An exposed-looking tryptophan is the landmark of this site, set in a loop near a strand that is open to backbone pairing. The target is an N-acetyltransferase, or possibly one domain of it, from a Candidatus Bathyarchaeota archaeon, and the binder is an 85-residue miniprotein.

Target sequence: MKRKLSVNVRFAEPKDLDFCVESDYDPVDKIVLKRKVEEEAVILAEVDRKLVGYLRIEYLWLNIPYLSVIGVNEEYQRKGIGTAMIEFLGRHLLKQGHKVLYSSSQANENGVSEIVEFAIR

Starting binder: MTHSELVELFQKLSPEKKEEIRKAFQKVQEEGTLEAAIAAAELMMKSILEEVGEAVDAFEVFGIDPKDPSKVHVFAVEGKELLSQ

Predicted starting complex, target first:
Amino acid sequence: MKRKLSVNVRFAEPKDLDFCVESDYDPVDKIVLKRKVEEEAVILAEVDRKLVGYLRIEYLWLNIPYLSVIGVNEEYQRKGIGTAMIEFLGRHLLKQGHKVLYSSSQANENGVSEIVEFAIR
Amino acid sequence: MTHSELVELFQKLSPEKKEEIRKAFQKVQEEGTLEAAIAAAELMMKSILEEVGEAVDAFEVFGIDPKDPSKVHVFAVEGKELLSQ
């Protein structure tokens, strides 16, 4: 019998910066990423205190939320973790008065858009 | 597609098209309707294909339901329809 996953979704904190640098596939400067963490633009997922999921947003023209990066460690994929992060993000964005979030994809994105595609289905 | 990748494509557009797209997305923010959100995405995808020659395969529009904020509704605008010409 398989163990149930205990998923915790939260904003990243300064202590998580190394994980964020390792997880973000858009090669942004560490100083820039630190600022994004401070601005609550980075969301993490944990299973049993292990960081397994990463999400970062940006804002088009400083006001339209855009899902820039999302990833879940391969072992933990297809278990609802990506959906949990997007739902956490949705609650946050609604509090800020946003009703819409965008993302986009191109053919040939190796592995990086799988979670978004799965969440869409 | 990361924000950086999308911005790189957008920056290759003519100033006229950039402004048209900016206004379309501003309308999304002002109105908050699915119709406005889809129209802005279609304009962006079509503009990038026509002026840059690159295909964005899909824009995903996530509608955030104020009645149930634990739910995010997803609508996909697929570029295949724009490429079938």

All structures and binding effects here are computed, and none is measured.

At the start, the binder's first strand (D57 to I64) pairs with the target from K99 to S105. Its first two helices flank the target tryptophan, W61, and its N-terminus lies by target Y66 and S104. Each trial makes swaps in the parent, the best binder so far.

## Trial 1: M1H + E60Y

Q: What do aromatic rings do at the N-terminus and in the first strand?

A: M1H + E60Y is predicted to impair binding greatly. Binder E60 hydrogen-bonds to target S103 and the S104 backbone. Tyrosine keeps the strand pairing but trades those side-chain bonds for one to target S105. Binder H1 keeps most of methionine's contacts, losing the bond to target E109. The ring at 60 may be too bulky, though either swap could be responsible.

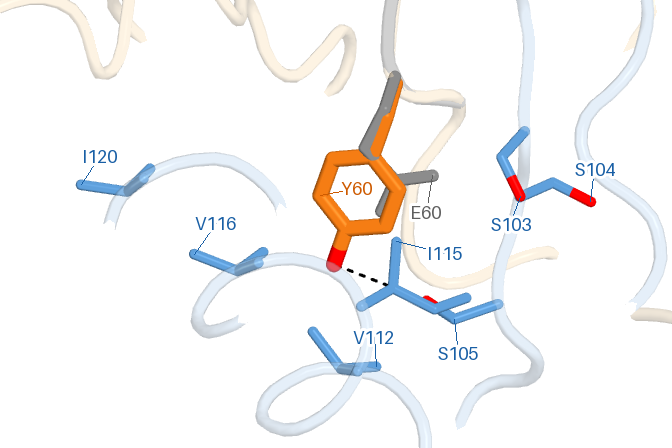
E60Y near target S103, S104, S105 and V116, with the old side chain gray, the new one orange and target residues blue. Dashes in these pictures mark polar contacts in a single prediction; only those that persist from model to model count as bonds in the text.

## Trial 2: E60A + G63Y

Q: What if one strand residue shrinks while another grows?

A: E60A + G63Y is predicted to improve binding, and becomes the parent. Binder A60 gives up glutamate's side-chain contacts but still pairs with the backbone of target S103. Binder Y63 only grazes target K99 and V100. The contacts offer no clear explanation. Alanine may spare the cost of burying a charge, and tyrosine generally suits a strand better than glycine.

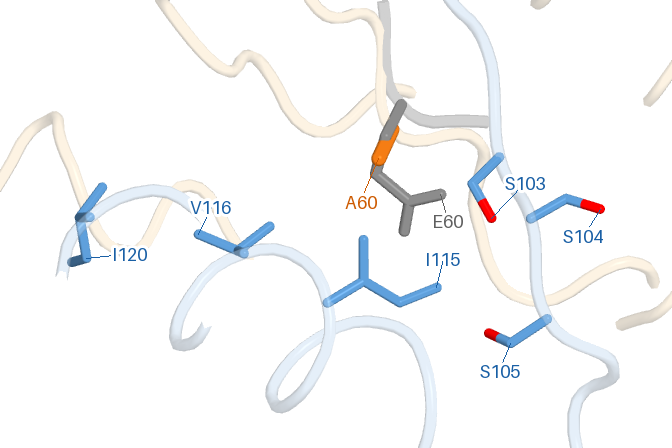
E60A beside target S103, S104, I115 and V116.

## Trial 3: M1L + A37T

Q: How do branched side chains fare at the N-terminus and in the third helix?

A: With M1L + A37T, predicted binding is greatly impaired. Binder L1 loses methionine's backbone bonds to target Y66 and S104. Binder T37 still meets target V100 but drops the backbone bond to Y102, and binder I21 and R22 leave target W61. Such scattered losses suggest a shift of the whole binder.

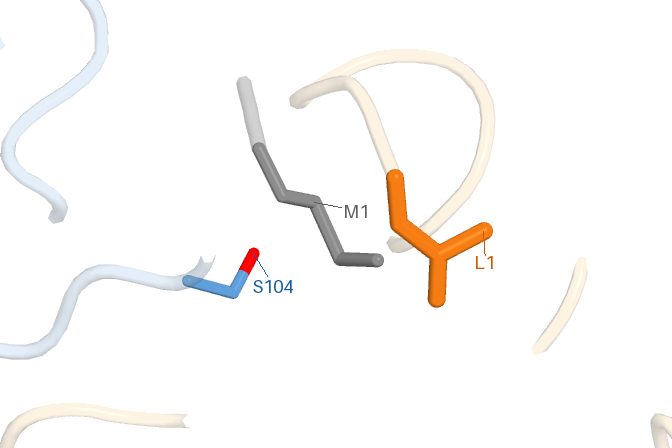
M1L near target S104, with the old binder laid onto the new pose.

## Trial 4: Q29E + A58Y

Q: What comes of an acid in the second helix and a ring early in the strand?

A: Q29E + A58Y is predicted to improve binding, so both swaps are carried forward. Binder residue 29 leaves target N63, stays against I64 and gains a hydrogen bond to H98, a natural partner for a carboxylate. Binder Y58 keeps the pairing with target S105 but loses alanine's contact with V112. Either the new bond or tyrosine's liking for strands could contribute.

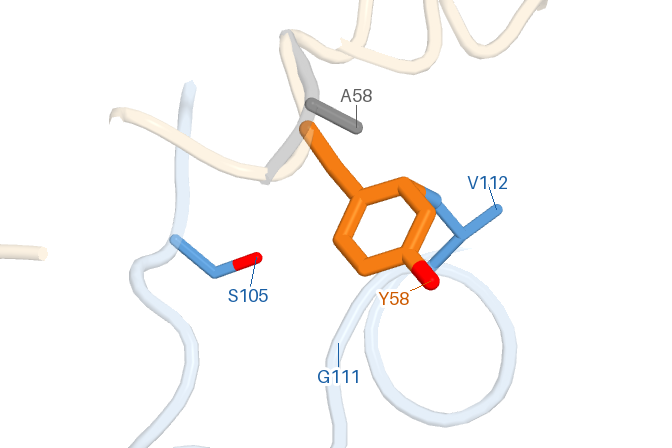
A58Y beside target S105, G111 and V112.

## Trial 5: F25I + Y63R

Q: Can isoleucine and arginine stand in for two aromatics?

A: F25I + Y63R is predicted to impair binding. Binder F25 spans target W61, I64 and Y102, whereas isoleucine reaches only I64 and Y102. Binder R63, like the tyrosine before it, makes little contact. Losing the ring against the tryptophan is a plausible cost.

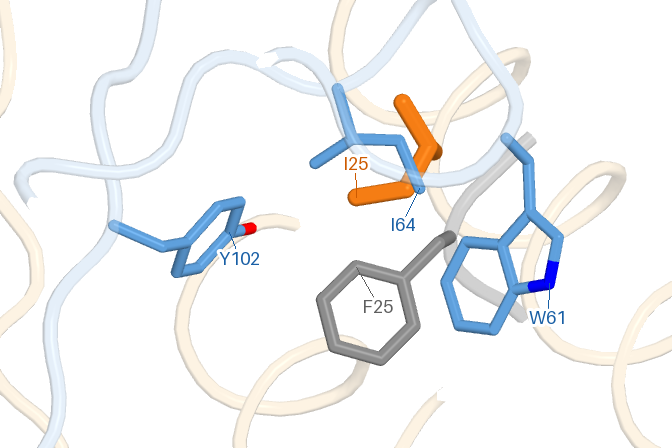
F25I among target W61, I64 and Y102.

## Trial 6: Y58K + Y63L

Q: What happens when both strand tyrosines are replaced?

A: Y58K + Y63L brings a large predicted impairment of binding. Binder K58 loses the backbone pairing with target S105, while L63 merely brushes target K99. Neither tyrosine packs firmly on the target, so they may serve by holding the strand in shape.

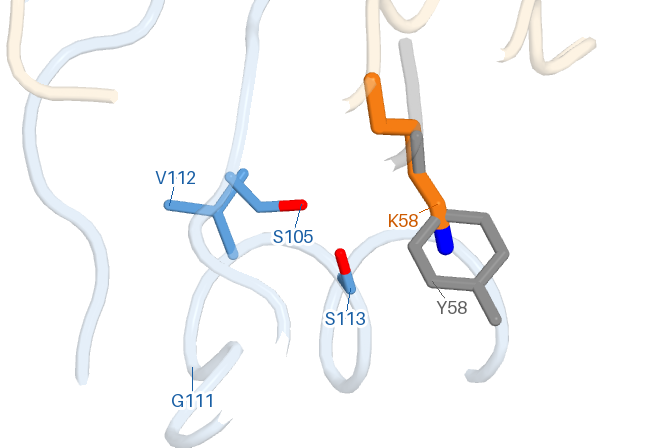
Y58K beside target S105, G111, V112 and S113.

## Trial 7: P66R + S70N

Q: How does the loop after the first strand respond to new polar residues?

A: P66R + S70N is predicted to impair binding. Binder P66 rests against target L94 and K99, and arginine keeps only a faint touch on L94. Binder N70 adds a hydrogen bond to target R91, which serine lacks. That bond may not repay the loss of proline's packing and rigidity.

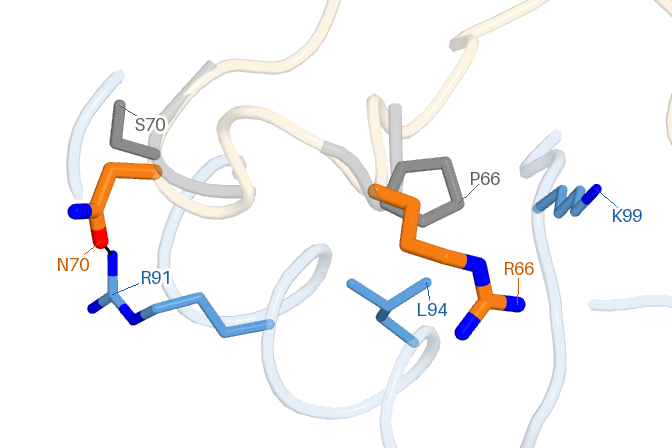
P66R and S70N near target R91, L94 and K99.

## Trial 8: R22K + F25N

Q: What follows from changing two residues that face the tryptophan?

A: Predicted binding is impaired by R22K + F25N. Binder K22 lies against target W61 as arginine does. Binder N25 keeps target I64 and hydrogen-bonds to Y102, but cannot match phenylalanine's reach to W61. Binder M1 also loses its backbone bonds, so the disturbance is not just local.

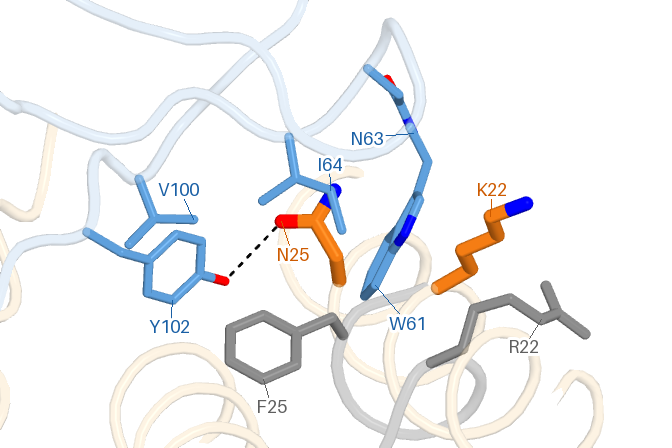
F25N and R22K near target W61, I64 and Y102.

## Trial 9: F62I + I64E

Q: What do a smaller hydrophobe and an acid do at the far end of the strand?

A: F62I + I64E is predicted to impair binding severely. Binder I62 retains target L101 but loses phenylalanine's contacts with I86 and Y102. At binder position 64, glutamate keeps only target L94, giving up G90, L93 and the backbone pairing with K99. This largely nonpolar surface is probably both underfilled and a poor home for a charge.

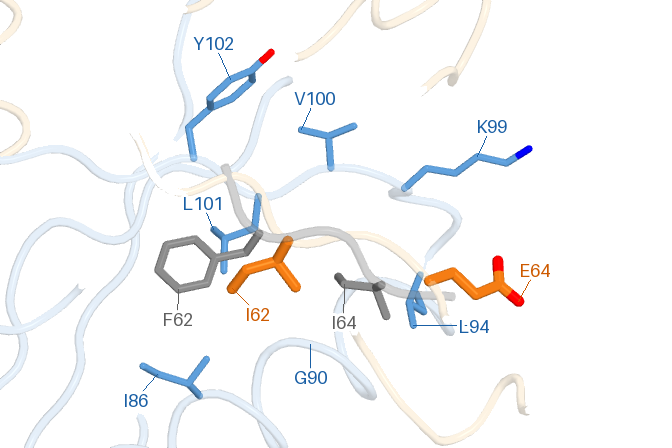
F62I and I64E near target I86, L94, K99 and L101.

## Trial 10: V28F + K71I

Q: What is the effect of more hydrophobic surface at positions 28 and 71?

A: V28F + K71I is predicted to impair binding. Binder F28 adds target Y102 to valine's contact with V100, and I71 loses lysine's slight touch on target E87. Meanwhile binder F62 leaves target Y102, and binder E29 loses its bond to target H98. The new ring may crowd its neighbours.

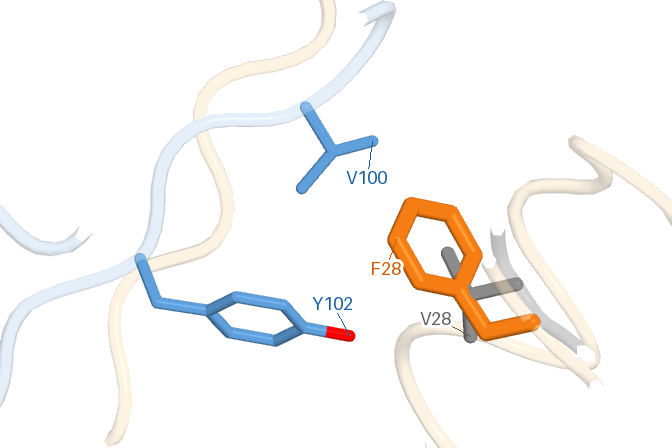
V28F beside target V100 and Y102.

## Trial 11: F25N + S70D

Q: How does asparagine at 25 fare alongside an acidic loop residue?

A: F25N + S70D is predicted to impair binding. Binder D70 forms a salt bridge with target R91, where serine only grazes E87. Binder N25 again bonds to target Y102 and loses W61, and binder M1 again loses backbone bonds. The repeated pattern points toward F25N, although it is never tested alone.

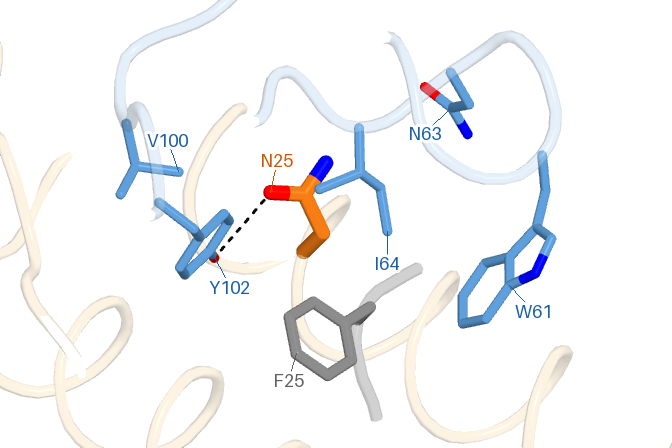
F25N among target W61, I64 and Y102.

## Trial 12: A37L + M44E

Q: What do a larger residue and a charge do in the third helix?

A: A37L + M44E is predicted to impair binding sharply. Binder L37 meets the same target residues as alanine, V100 and Y102. Binder E44 replaces methionine's light touch on target W61 with a hydrogen bond to Y102, while binder E29 loses target H98. Since threonine at 37 also accompanies a large predicted loss, space there may be tight.

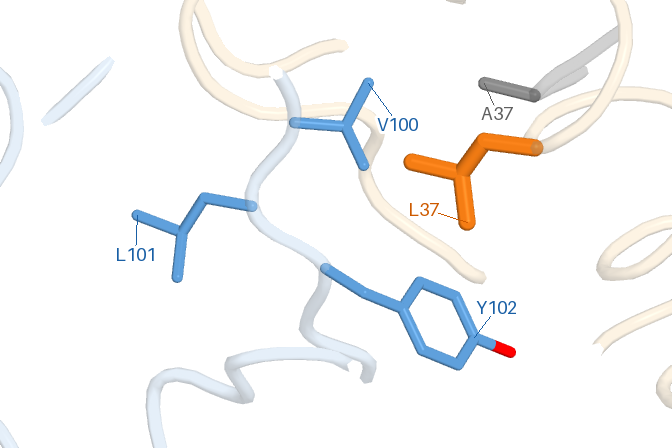
A37L beside target V100, L101 and Y102.

## Trial 13: F25E + D57S

Q: What if an acid enters the second helix as another leaves the strand?

A: The prediction for F25E + D57S is greatly impaired binding. Binder E25 bonds to target Y102 but loses W61, placing a charge beside nonpolar I64. Binder S57 keeps the pairing with target S105 and bonds to the Q106 backbone, but gives up aspartate's hold on A107. Both changes could be costly.

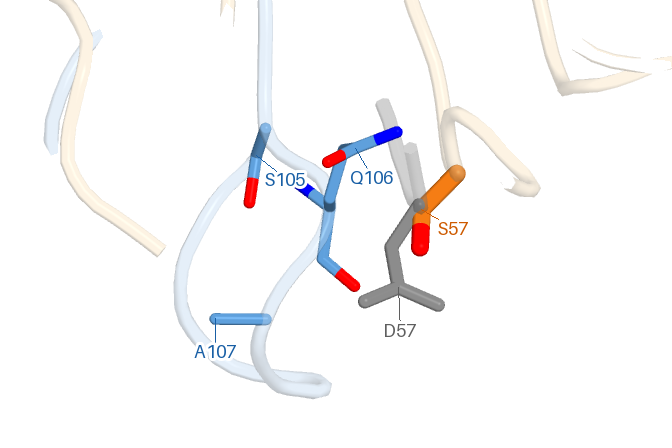
D57S beside target S105, Q106 and A107.

## Trial 14: M1L + E29S

Q: How does leucine at the N-terminus fare with a short side chain at 29?

A: M1L + E29S is predicted to impair binding. This time binder L1 keeps all of methionine's backbone bonds, so leucine need not dislodge the terminus as in trial 3. Binder S29 loses glutamate's bond to target H98 and most of its contact with I64, which seems the likelier cause.

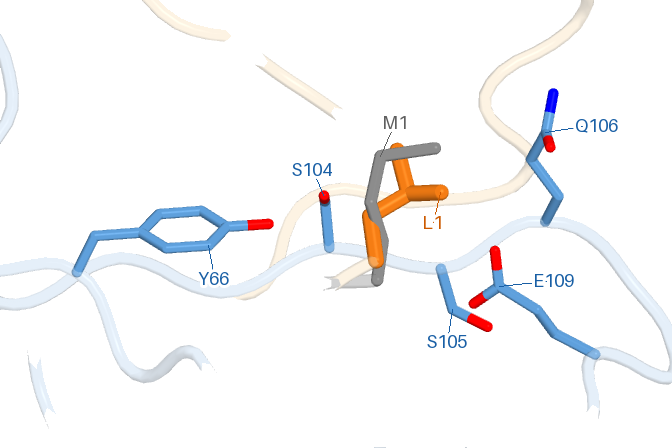
M1L among target Y66, S104, Q106 and E109.

## Trial 15: R22S + G32N

Q: What do small polar residues do in and just after the second helix?

A: R22S + G32N is predicted to impair binding. Binder S22 keeps arginine's contact with target W61 and adds a hydrogen bond. Binder N32 bonds to the backbone of target G97 and K99, where glycine hardly makes contact. However, binder E29 loses target H98 and binder H3 leaves target L60, so the new bonds may come at the expense of the existing fit.

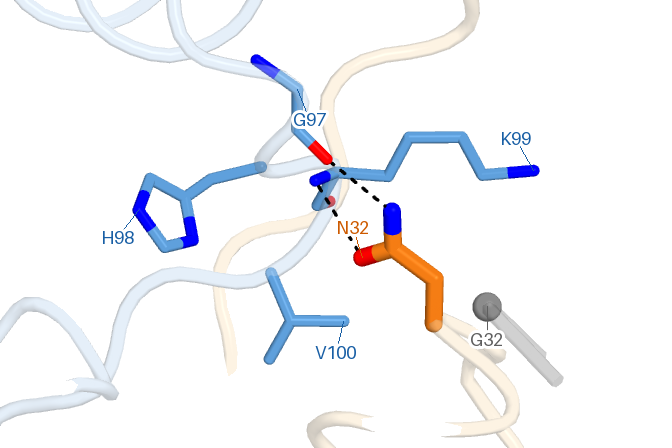
G32N beside target G97, H98 and K99.

## Trial 16: R22Q + D57E

Q: What comes of glutamine by the tryptophan and a longer acid at the strand's start?

A: R22Q + D57E is predicted to leave binding about unchanged, and the parent stays. Binder Q22 still lies against target W61, suggesting that a positive charge is not essential there. Binder E57 trades the pairing with target S105 for a backbone bond to Q106, and keeps the bond to A107.

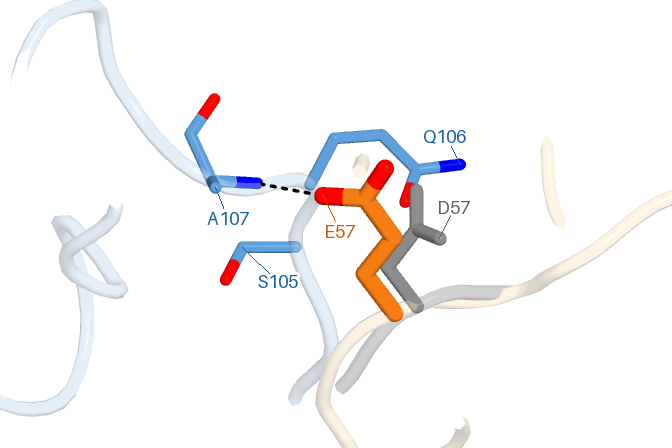
D57E beside target S105, Q106 and A107.

## Trial 17: M1D + F10M

Q: How do an acidic first residue and a flexible residue at 10 behave?

A: M1D + F10M is predicted to impair binding heavily. Binder D1 loses methionine's bonds to target Y66, S104 and E109 and ends up near target D26, a like charge. Binder M10 keeps phenylalanine's contact with target W61 and adds L60. With acidic target residues nearby, repulsion of the terminus is a reasonable inference.

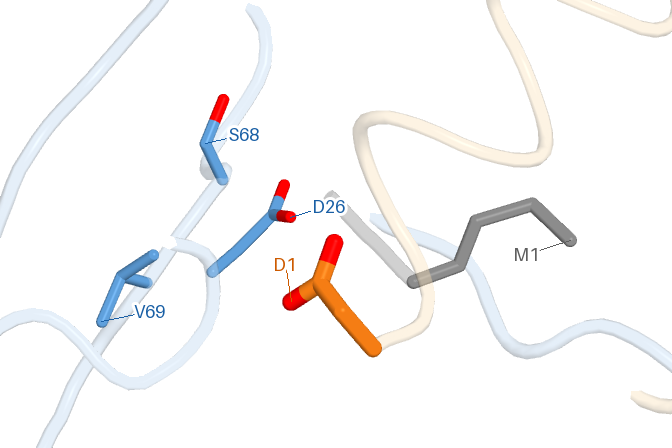
M1D near target D26, S68 and V69, with the old binder laid onto the new pose.

## Trial 18: F62Y + G79L

Q: What do a hydroxyl on the strand's ring and a leucine in the fourth helix do?

A: F62Y + G79L is predicted to improve binding, giving a new parent. Binder Y62 keeps phenylalanine's contacts with target I86, L101 and Y102 and adds packing and a hydrogen bond with S103. Binder position 79 has no lasting target contact before or after. The hydroxyl is the visible gain, though leucine might also steady its helix.

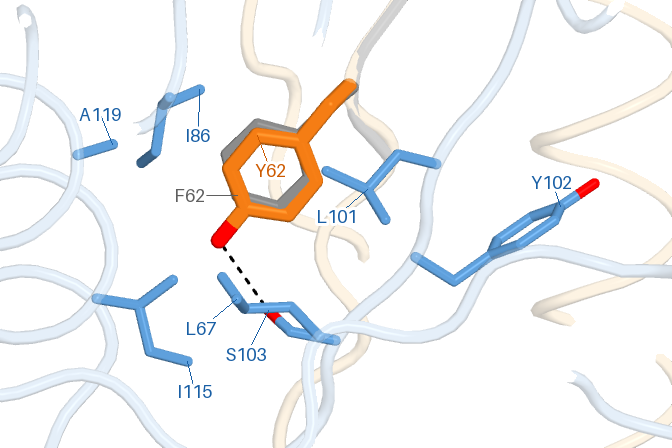
F62Y among target I86, L101, Y102 and S103.

## Trial 19: Y62L + A76R

Q: What results from leucine at 62 and arginine in the second strand?

A: Y62L + A76R is predicted to impair binding. Binder L62 keeps target L101 but loses I86, Y102 and S103. Binder R76 reaches target V116, which alanine does not. As with isoleucine in trial 9, a side chain without the ring appears too small to span this surface.

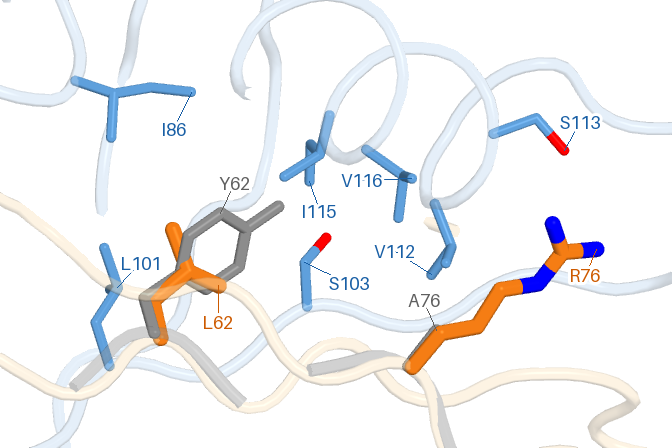
Y62L and A76R near target I86, L101, S103 and V116.

## The resulting binder

The best design is that of trial 18, carrying Q29E + A58Y + E60A + F62Y + G63Y + G79L. It is predicted to bind far better than the start, with a confidently modelled interface.

Final binder: MTHSELVELFQKLSPEKKEEIRKAFQKVEEEGTLEAAIAAAELMMKSILEEVGEAVDYFAVYYIDPKDPSKVHVFAVELKELLSQ

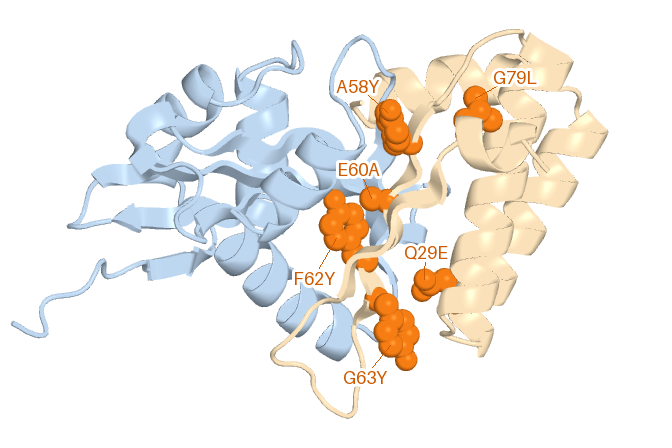
The final complex, with the target pale blue, the binder pale orange and side chains that differ from the start as orange spheres.

## What this target wants

Because the swaps come in pairs, preferences at single positions remain inferences. The predictions favor a binder strand whose backbone pairs with target K99, L101, S103 and S105. Along it, they favor an acid at 57, alanine at 60 and tyrosines at 58 and 63. Tyrosine at 62 covers target I86 and L101 while bonding to S103, and nonpolar I64 and P66 meet the target helix around L94.

On the binder's helices, the predictions favor phenylalanine at 25 to bridge target W61, I64 and Y102, glutamate at 29 for target H98, and small residues at 28 and 37. Binder F10, I21 and R22 also surround the target tryptophan, and methionine at 1 sits with its backbone bonded to target Y66 and S104.

The predictions disfavor removing the rings at binder positions 25 and 62, adding bulk at 37, and placing acids at 1, 25 or 64. Extra polar bonds at the rim, such as those to target R91, bring no predicted gain in designs that also give up established packing.